Designing an antibody against a glutathione S-transferase

An aspartate on a helix offers a binder two holds: its charged side chain and its backbone. It anchors the site addressed here by an antibody Fv, on a glutathione S-transferase from Candidatus Liptonbacteria.

Target sequence: MQTKKQNQKIILHACTKADWQKAQKDQEYKVSSLDSEGFIHCSEADTIIGVANSHWKGRLDLVLLIIDSVKVKSEIKYELDPKGGKIYPHIYGPLNLDAVIKVKDFLPNSNGIFDKSSLSFLKTKTAV

Starting antibody: VH: EVQLQQSGPELVKPGASVKMSCKASGYDFTKHPTHWVKQKPGQGLEWIGYIHYYYGRIKYNEKFKGKATLTSDKSSSTAYMELSSLTSEDSAVYYCARSYVMDYWGQGTLVTVSA VL: DIVMTQSPATLSVTPGDRVSLSCRASQSIGSYLHWYRQKSHESPRLLIKYATTLVSGIPSRFSGSGSGSDFTLSINSVEPEDVGVYYCQNSYNQTFTFGSGTKLEIK

In silico complex, binder last:
């Protein structure tokens, strides 16, 4: 018998609220990086903050897509970023929405910097 | 507006080399791969390779390794392809195209290899 | 490498006909299949990306279907301007191979 969520690999993608709303109308998520690079840029919990501070400091219009990688229909490749030296998940094709298990506001702190408080919704719940 | 402007036609002799250009405008050249595609007269399309400035990545169709050399220049937003050791089999129109899905194409460069 | 097989080689139709152009990959390529039209003396033009996604500005009479290894481009009512050669193109695993094309003609 499979164990709970610990056996699922969660990957993360930040986008604007407007882009997410468009995806809900289209019934799939597509982003410009598919056209330009052939994949959707994703992160894991330990890399998303660095990515956010590199690209989106001060943005207040972002949501975070919490994605169950097992449900993603397009191929996922874990690839080295040559400039940062870290490995990131890349979704090679459009993202089916049933793979998105949660959508949360993705907000920086009062100084416009993303930190661990931006991911507080991902904390492991305490055992009762 | 996205545009890819290619260099003009070339008439060259067998055994020579030719270098053609593809100047990009209307987008960030460094973040989109530039592909090169061959089309012989009356025939189909054949992918040669791509160059991606941001990743420092060049990938070739194995058939064109040693024949084609891809370079680019960030300051001019220009991609280049050099064809070496030309034969009559290299007479074709050569297109450049932008992005992974090749959404915009140049007008083509005609290369004629004539003895 | 991945071979892309298109059929038929030539398709002659009457305006208003519904037509289907076939493309088969020699192995599964998921949805990494794109369709282009090339009119005489012009560069190719992207019509459909990722098997089914209609490109902005392309008429809605064009549609794409399929996944894996079998793909179809459909035109639900052919118009005279649709004359040209249609190419399918694989982009799976950073390989980029074109089919041999289907020439669409009007009778």
């Amino acid at each position: 018998m499979q164990t709970k969520k610990q056996n699922q690999k969660i990957i993360l993608h930040a986008c604007t609220k407007a882009d997410w709303q468009k995806a809900q109308k289209d019934q799939e998520y597509k982003v410009s990086s598919l056209d330009s690079e052939g994949f959707i840029h994703c992160s894991e919990a330990d890399t998303i903050i660095g990515v956010a501070n590199s690209h989106w400091k001060g943005r207040l219009d972002l949501v975070l897509l919490i994605i169950d990688s097992v449900k993603v229909k397009s191929e996922i490749k874990y690839e080295l970023d040559p400039k940062g030296g870290k490995i990131y998940p890349h979704i090679y094709g459009p993202l089916n929405l049933d793979a998105v298990i949660k959508v949360k506001d993705f907000l920086p702190n009062s100084n416009g910097i993303f930190d661990k408080s931006s991911l507080s919704f991902l904390k492991t719940k305490t055992a009762v | 507006e996205v545009q890819l402007q290619q260099s003009g036609p070339e008439l060259v002799k067998p055994g020579a080399s030719v270098k053609m250009s593809c100047k990009a405008s209307g987008y960030d050249f460094t973040k989109h791969p530039t592909h090169w595609v061959k089309q012989k007269p009356g025939q189909g399309l054949e992918w040669i390779g791509y160059i991606h400035y941001y990743y420092g990545r060049i990938k070739y169709n194995e058939k064109f390794k040693g024949k084609a050399t891809l370079t680019s220049d960030k300051s001019s937003s220009t991609a280049y392809m050099e064809l070496s050791s030309l034969t009559s089999e290299d007479s074709a129109v050569y297109y450049c195209a932008r992005s992974y899905v090749m959404d915009y194409w140049g007008q083509g460069t005609l290369v004629t290899v004539s003895a | 490498d991945i071979v892309m097989t298109q059929s038929p080689a030539t398709l002659s139709v009457t305006p208003g006909d519904r037509v289907s152009l076939s493309c088969r990959a020699s192995q599964s390529i998921g949805s990494y299949l794109h369709w282009y039209r090339q009119k005489s003396h012009e560069s190719p033009r992207l019509l459909i990306k990722y098997a089914t996604t209609l490109v902005s500005g392309i008429p809605s009479r064009f549609s794409g279907s399929g996944s894996g290894s079998d793909f179809t481009l459909s035109i639900n009512s052919v118009e005279p301007e649709d004359v040209g050669v249609y190419y399918c193109q694989n982009s799976y695993n950073q390989t980029f191979t074109f089919g041999s094309g289907t020439k669409l003609e009007i009778k």

H: and L: mark heavy- and light-chain residues, numbered sequentially along each chain; unprefixed residues belong to the target. The aspartate, Asp35, forms a salt bridge with L:Lys49 and backbone hydrogen bonds with H:Tyr100 and H:Val101. Every structure, gain and loss described here is computed, not measured. Each variant is built on and compared with the reference, the best design so far.

What does H:Tyr100→Phe do in CDR-H3? It is predicted to strengthen binding and becomes the reference. Either residue hydrogen-bonds backbone to backbone with Asp35 and Ser36 and rests against Glu37 and Gly38. The hydroxyl seems dispensable, though the unchanged contacts leave the gain unexplained.

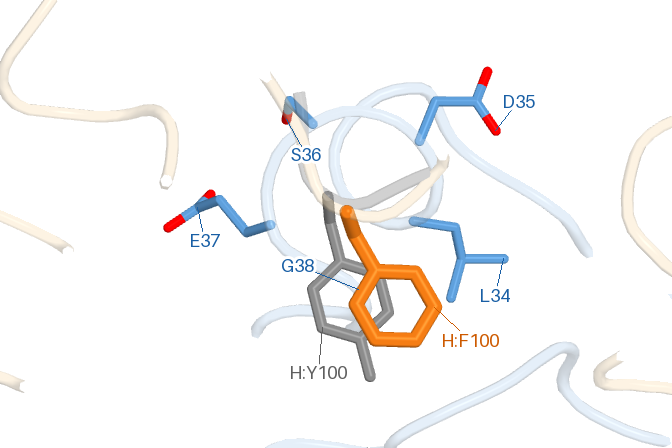
H:Tyr100→Phe beside Leu34 through Gly38, with the old side chain gray, the new one orange and target residues blue. Throughout, dashed lines are the polar contacts of just the one model drawn; the discussion ignores those that don't recur across predictions.

How does H:Arg57→Gln fare in CDR-H2? This variant is far less likely to bind, by the model, and is dropped. Arginine forms a salt bridge with Glu79, whereas with glutamine the antibody cannot be placed reliably. The shorter, neutral side chain probably forfeits an important charge pair.

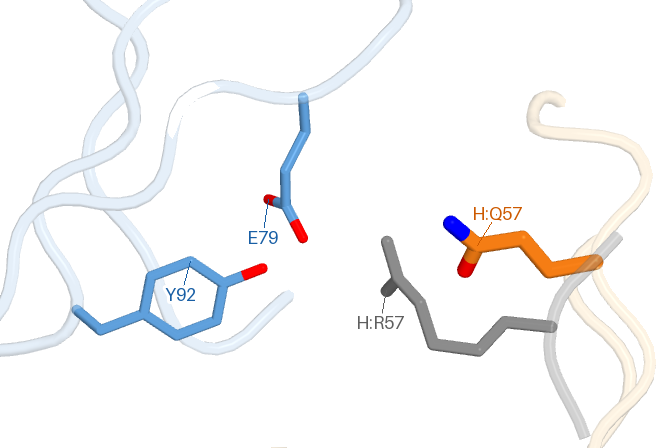
H:Arg57→Gln near Glu79 and Tyr92.

What about H:His52→Trp, in the same loop? It is predicted to be harmless but no help, so the reference stays. Histidine only grazes Glu37 and tryptophan packs against it, but H:Tyr54 loses contact with Lys83. The two effects may cancel.

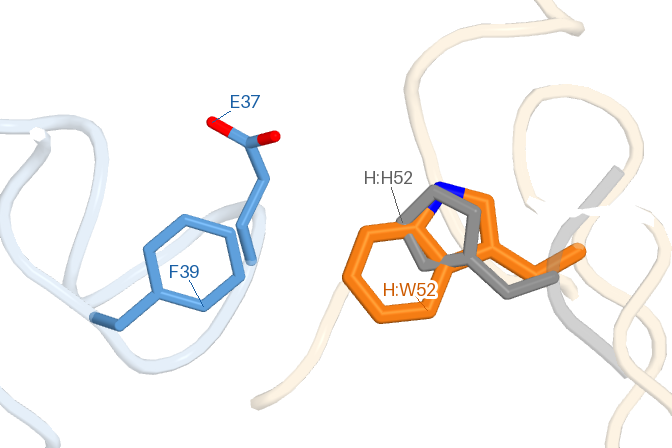
H:His52→Trp near Glu37 and Phe39.

What follows from H:His52→Arg/L:Thr53→Tyr/L:Asn93→Gln? The combination comes out behind in the prediction and is discarded. In the reference, L:Thr53 hydrogen-bonds to Lys30, H:His52 brushes Glu37, and L:Asn93 brushes Glu75 and Lys77. The variant has no dependable pose. Bulky tyrosine might disrupt the Lys30 bond, but any of the three could be responsible.

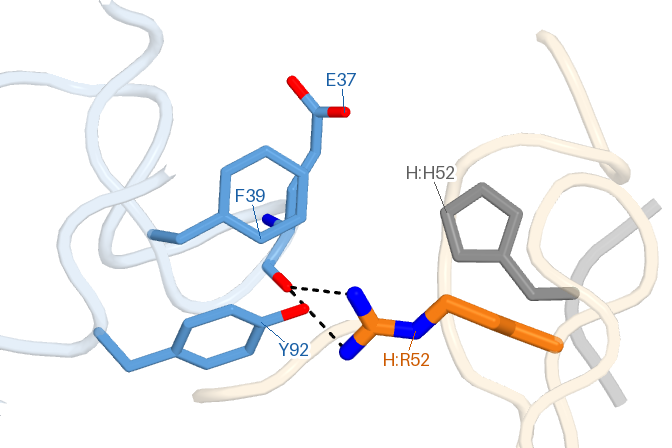
H:His52→Arg near Glu37, Phe39 and Tyr92.

And H:His52→Phe/L:Asn93→Arg? This pair is predicted to bind more tightly and becomes the reference. Two glancing contacts firm up: H:Phe52 packs against Glu37, and L:Arg93 in CDR-L3 forms a salt bridge with Glu75. A long, positive side chain suits that acidic loop residue, although neither replacement is tested alone.

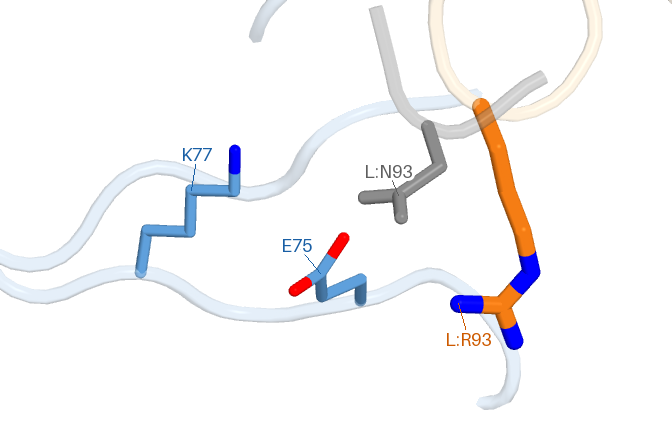
L:Asn93→Arg near Glu75 and Lys77.

Where does L:Tyr32→His in CDR-L1 lead? It comes out far ahead in the prediction and is carried forward. Tyrosine hydrogen-bonds to Ser74 and the Tyr92 backbone and lies against Gly93 and Pro94. Histidine only skims all four, and L:Tyr50 loses its packing against Lys30. The contacts do not explain this gain; perhaps the smaller ring relieves crowding.

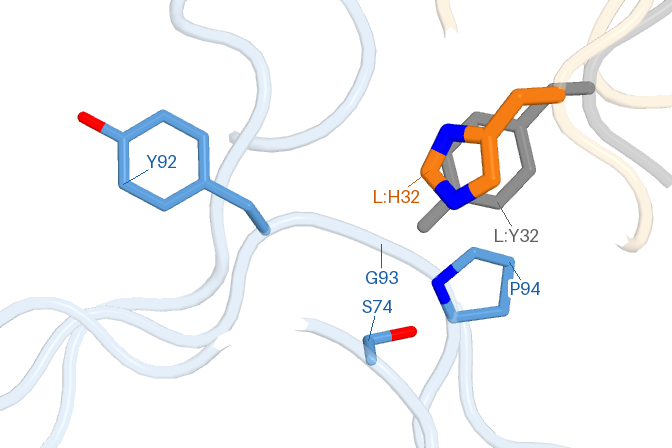
L:Tyr32→His near Ser74, Tyr92, Gly93 and Pro94.

How does H:His32→Asn/H:Pro33→His/L:Gly30→Leu compare? Predicted binding is about unchanged, and the reference stands. Where proline grazes Ser36, H:His33 bonds to its backbone and packs against Glu37. L:Leu30 reaches Lys73, where glycine has no lasting contact, and L:His32 gains a hydrogen bond to Ser74. However, H:Asn32 and H:Ser99 no longer pack against Ser36, which may offset these additions.

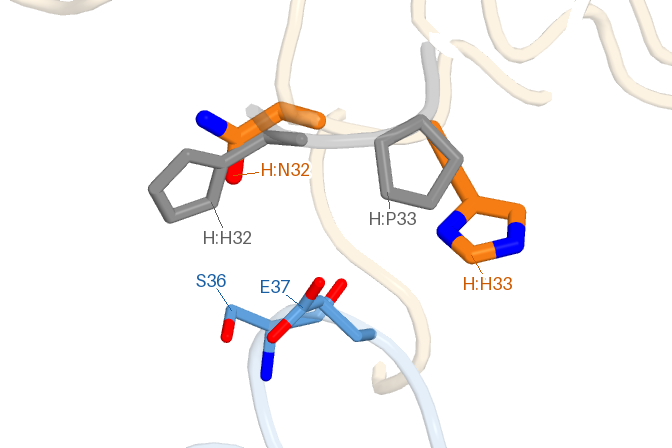
H:Pro33→His/H:His32→Asn near Ser36 and Glu37.

What happens with H:Val101→Thr/H:Asp103→Asn/L:Gly30→Leu? The set is predicted to be helpful, and all three enter the reference. Threonine, similar to valine in shape, keeps the packing and backbone bond with Asp35 and adds another hydrogen bond to that backbone. L:Leu30 again meets Lys73, and L:His32 bonds to Ser74. Neither residue at H:103 makes steady target contact, though removing a negative charge might suit this acidic site. The credit cannot be divided.

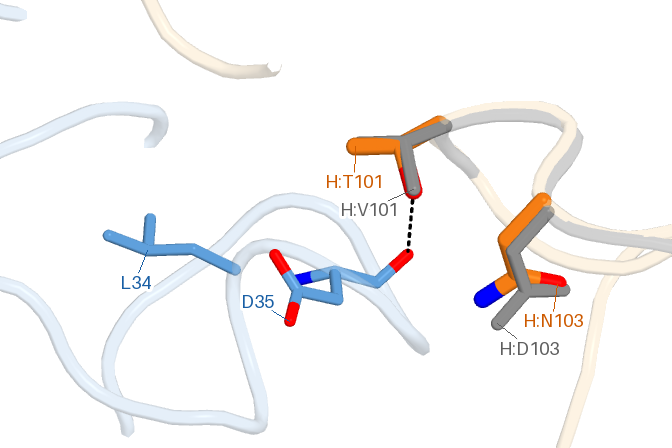
H:Val101→Thr/H:Asp103→Asn with Leu34 and Asp35.

What does H:Ser99→Thr do in CDR-H3? It comes out level in the prediction and is not kept. Threonine preserves serine's packing against Ser36 and adds a hydrogen bond to the Asp35 backbone. An extra bond need not pay, possibly because it replaces one with water.

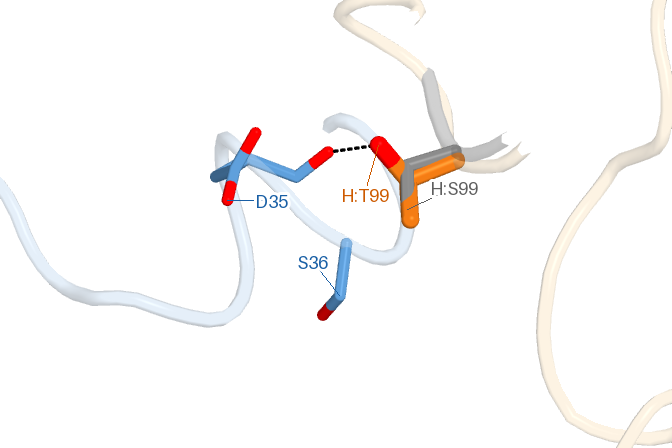
H:Ser99→Thr beside Asp35 and Ser36.

How does the target receive H:Tyr55→Pro/H:Phe100→Asp/L:Leu30→Asn? The variant is predicted to weaken binding greatly and is set aside. No trustworthy pose emerges. It removes the leucine touching Lys73 and a tyrosine that hydrogen-bonds to Glu37 and packs against Phe39, Pro82 and His90. It also swaps the ring lying on Glu37 and Gly38 for a negative charge, which Asp35 and Glu37 would plausibly repel. Each could contribute.

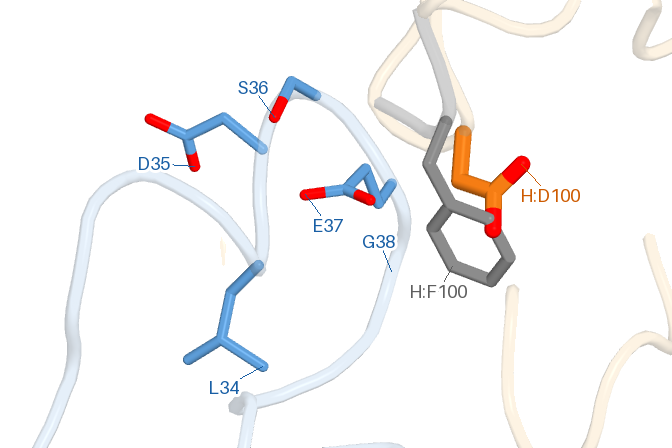
H:Phe100→Asp near Leu34 through Gly38, with the variant superimposed on the reference's pose.

What comes of H:Pro33→Glu/H:Phe100→Trp? The pair falls far behind in the prediction, leaving the reference in place. Proline's light touch on Ser36 gives way to glutamate against Glu37, bringing two acids together. Tryptophan keeps the backbone bond to Asp35 and the Gly38 contact and reaches Tyr92, but loses the Ser36 bond and Glu37 packing. Repulsion, excess bulk or both may be at work.

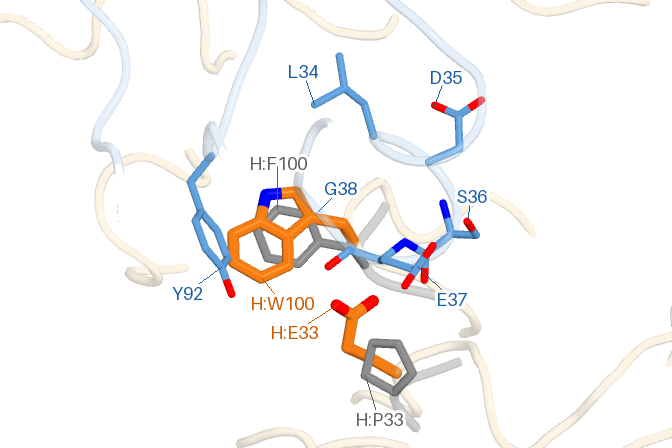
H:Phe100→Trp/H:Pro33→Glu near Leu34 through Gly38 and Tyr92.

What is the effect of H:Tyr54→Asn in CDR-H2? The variant is about as likely to bind, by the model, and is not adopted. Tyrosine hydrogen-bonds to Asp81 and packs against Asp81 and Pro82, while asparagine retains only Pro82. The Asp81 contacts apparently contribute little.

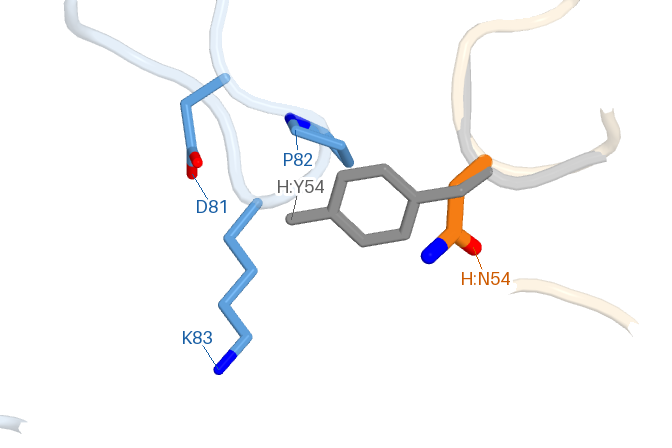
H:Tyr54→Asn near Asp81, Pro82 and Lys83.

And L:Ser31→Gly in CDR-L1? It is predicted to be neutral, so serine stays. Serine scarcely reaches Glu28 and Pro94, and glycine has no persistent contact, so there seems little to lose.

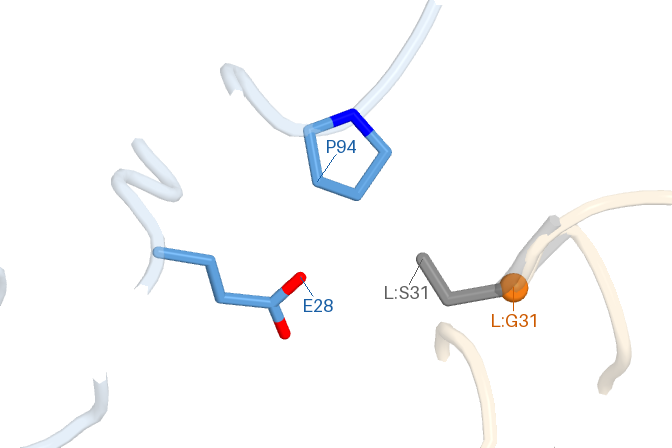
L:Ser31→Gly near Glu28 and Pro94.

What about H:Tyr54→Gln/H:Tyr55→Asn? This variant is predicted to bind more weakly and is not retained. H:Gln54 trades Asp81 and Pro82 for a hydrogen bond to Glu37, while H:Asn55 keeps none of tyrosine's contacts with Glu37, Phe39, Pro82 and His90. H:Arg57 also sits near the like-charged Lys77, and H:Ser99 loses its Ser36 packing. Since H:54 tolerates asparagine, losing H:Tyr55 is the likelier cause, though it is not isolated.

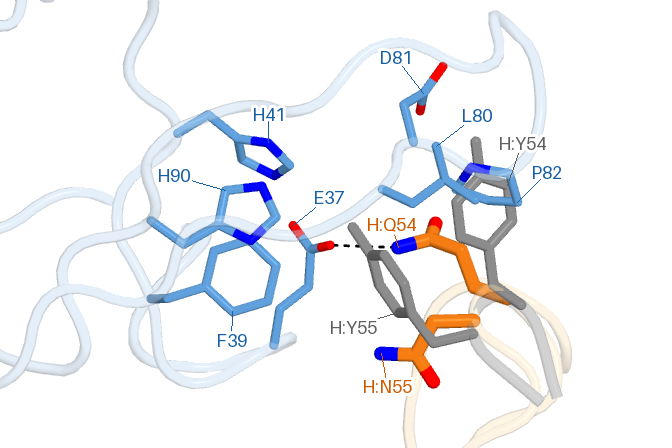
H:Tyr55→Asn/H:Tyr54→Gln near Glu37, Phe39, His41, Leu80 through Pro82 and His90.

The best design overall carries H:His52→Phe/H:Tyr100→Phe/H:Val101→Thr/H:Asp103→Asn/L:Gly30→Leu/L:Tyr32→His/L:Asn93→Arg. It is far more likely to bind than the starting antibody, by the model, and its interface is predicted with confidence.

Final antibody: VH: EVQLQQSGPELVKPGASVKMSCKASGYDFTKHPTHWVKQKPGQGLEWIGYIFYYYGRIKYNEKFKGKATLTSDKSSSTAYMELSSLTSEDSAVYYCARSFTMNYWGQGTLVTVSA VL: DIVMTQSPATLSVTPGDRVSLSCRASQSILSHLHWYRQKSHESPRLLIKYATTLVSGIPSRFSGSGSGSDFTLSINSVEPEDVGVYYCQNSYRQTFTFGSGTKLEIK

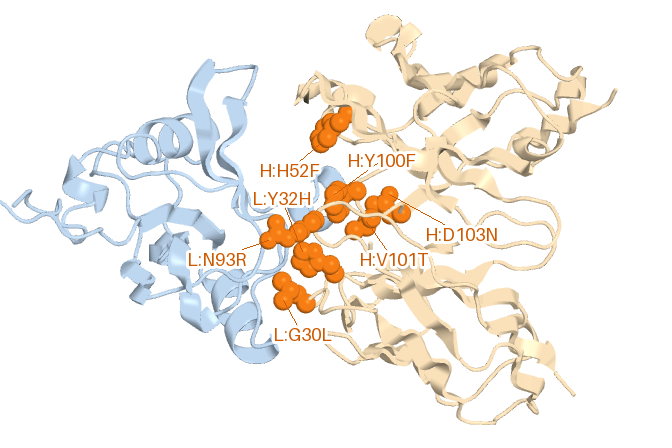
The final complex, with the target pale blue, the antibody pale orange and side chains that differ from the start as orange spheres.

What does this target want from a binder? The predictions favor backbone hydrogen bonds from H:100 and H:101 to Asp35 and Ser36, with phenylalanine at H:100, and positive side chains facing the surrounding acids. H:Arg57 at Glu79 has the clearest support, joined by L:Arg93 at Glu75 and the untested L:Lys49 at Asp35. They also favor histidine over tyrosine at L:32 and, less certainly, aromatic rings at H:52 and H:55 around Glu37. Threonine at H:101 and leucine at L:30 are supported only as part of a group, while H:54, H:99 and L:31 tolerate the replacements tried singly.

The predictions argue against removing H:Arg57 and, on evidence from combined replacements, against acids near Glu37, tryptophan at H:100 and losing the ring at H:55. Added contacts alone do not ensure a predicted gain.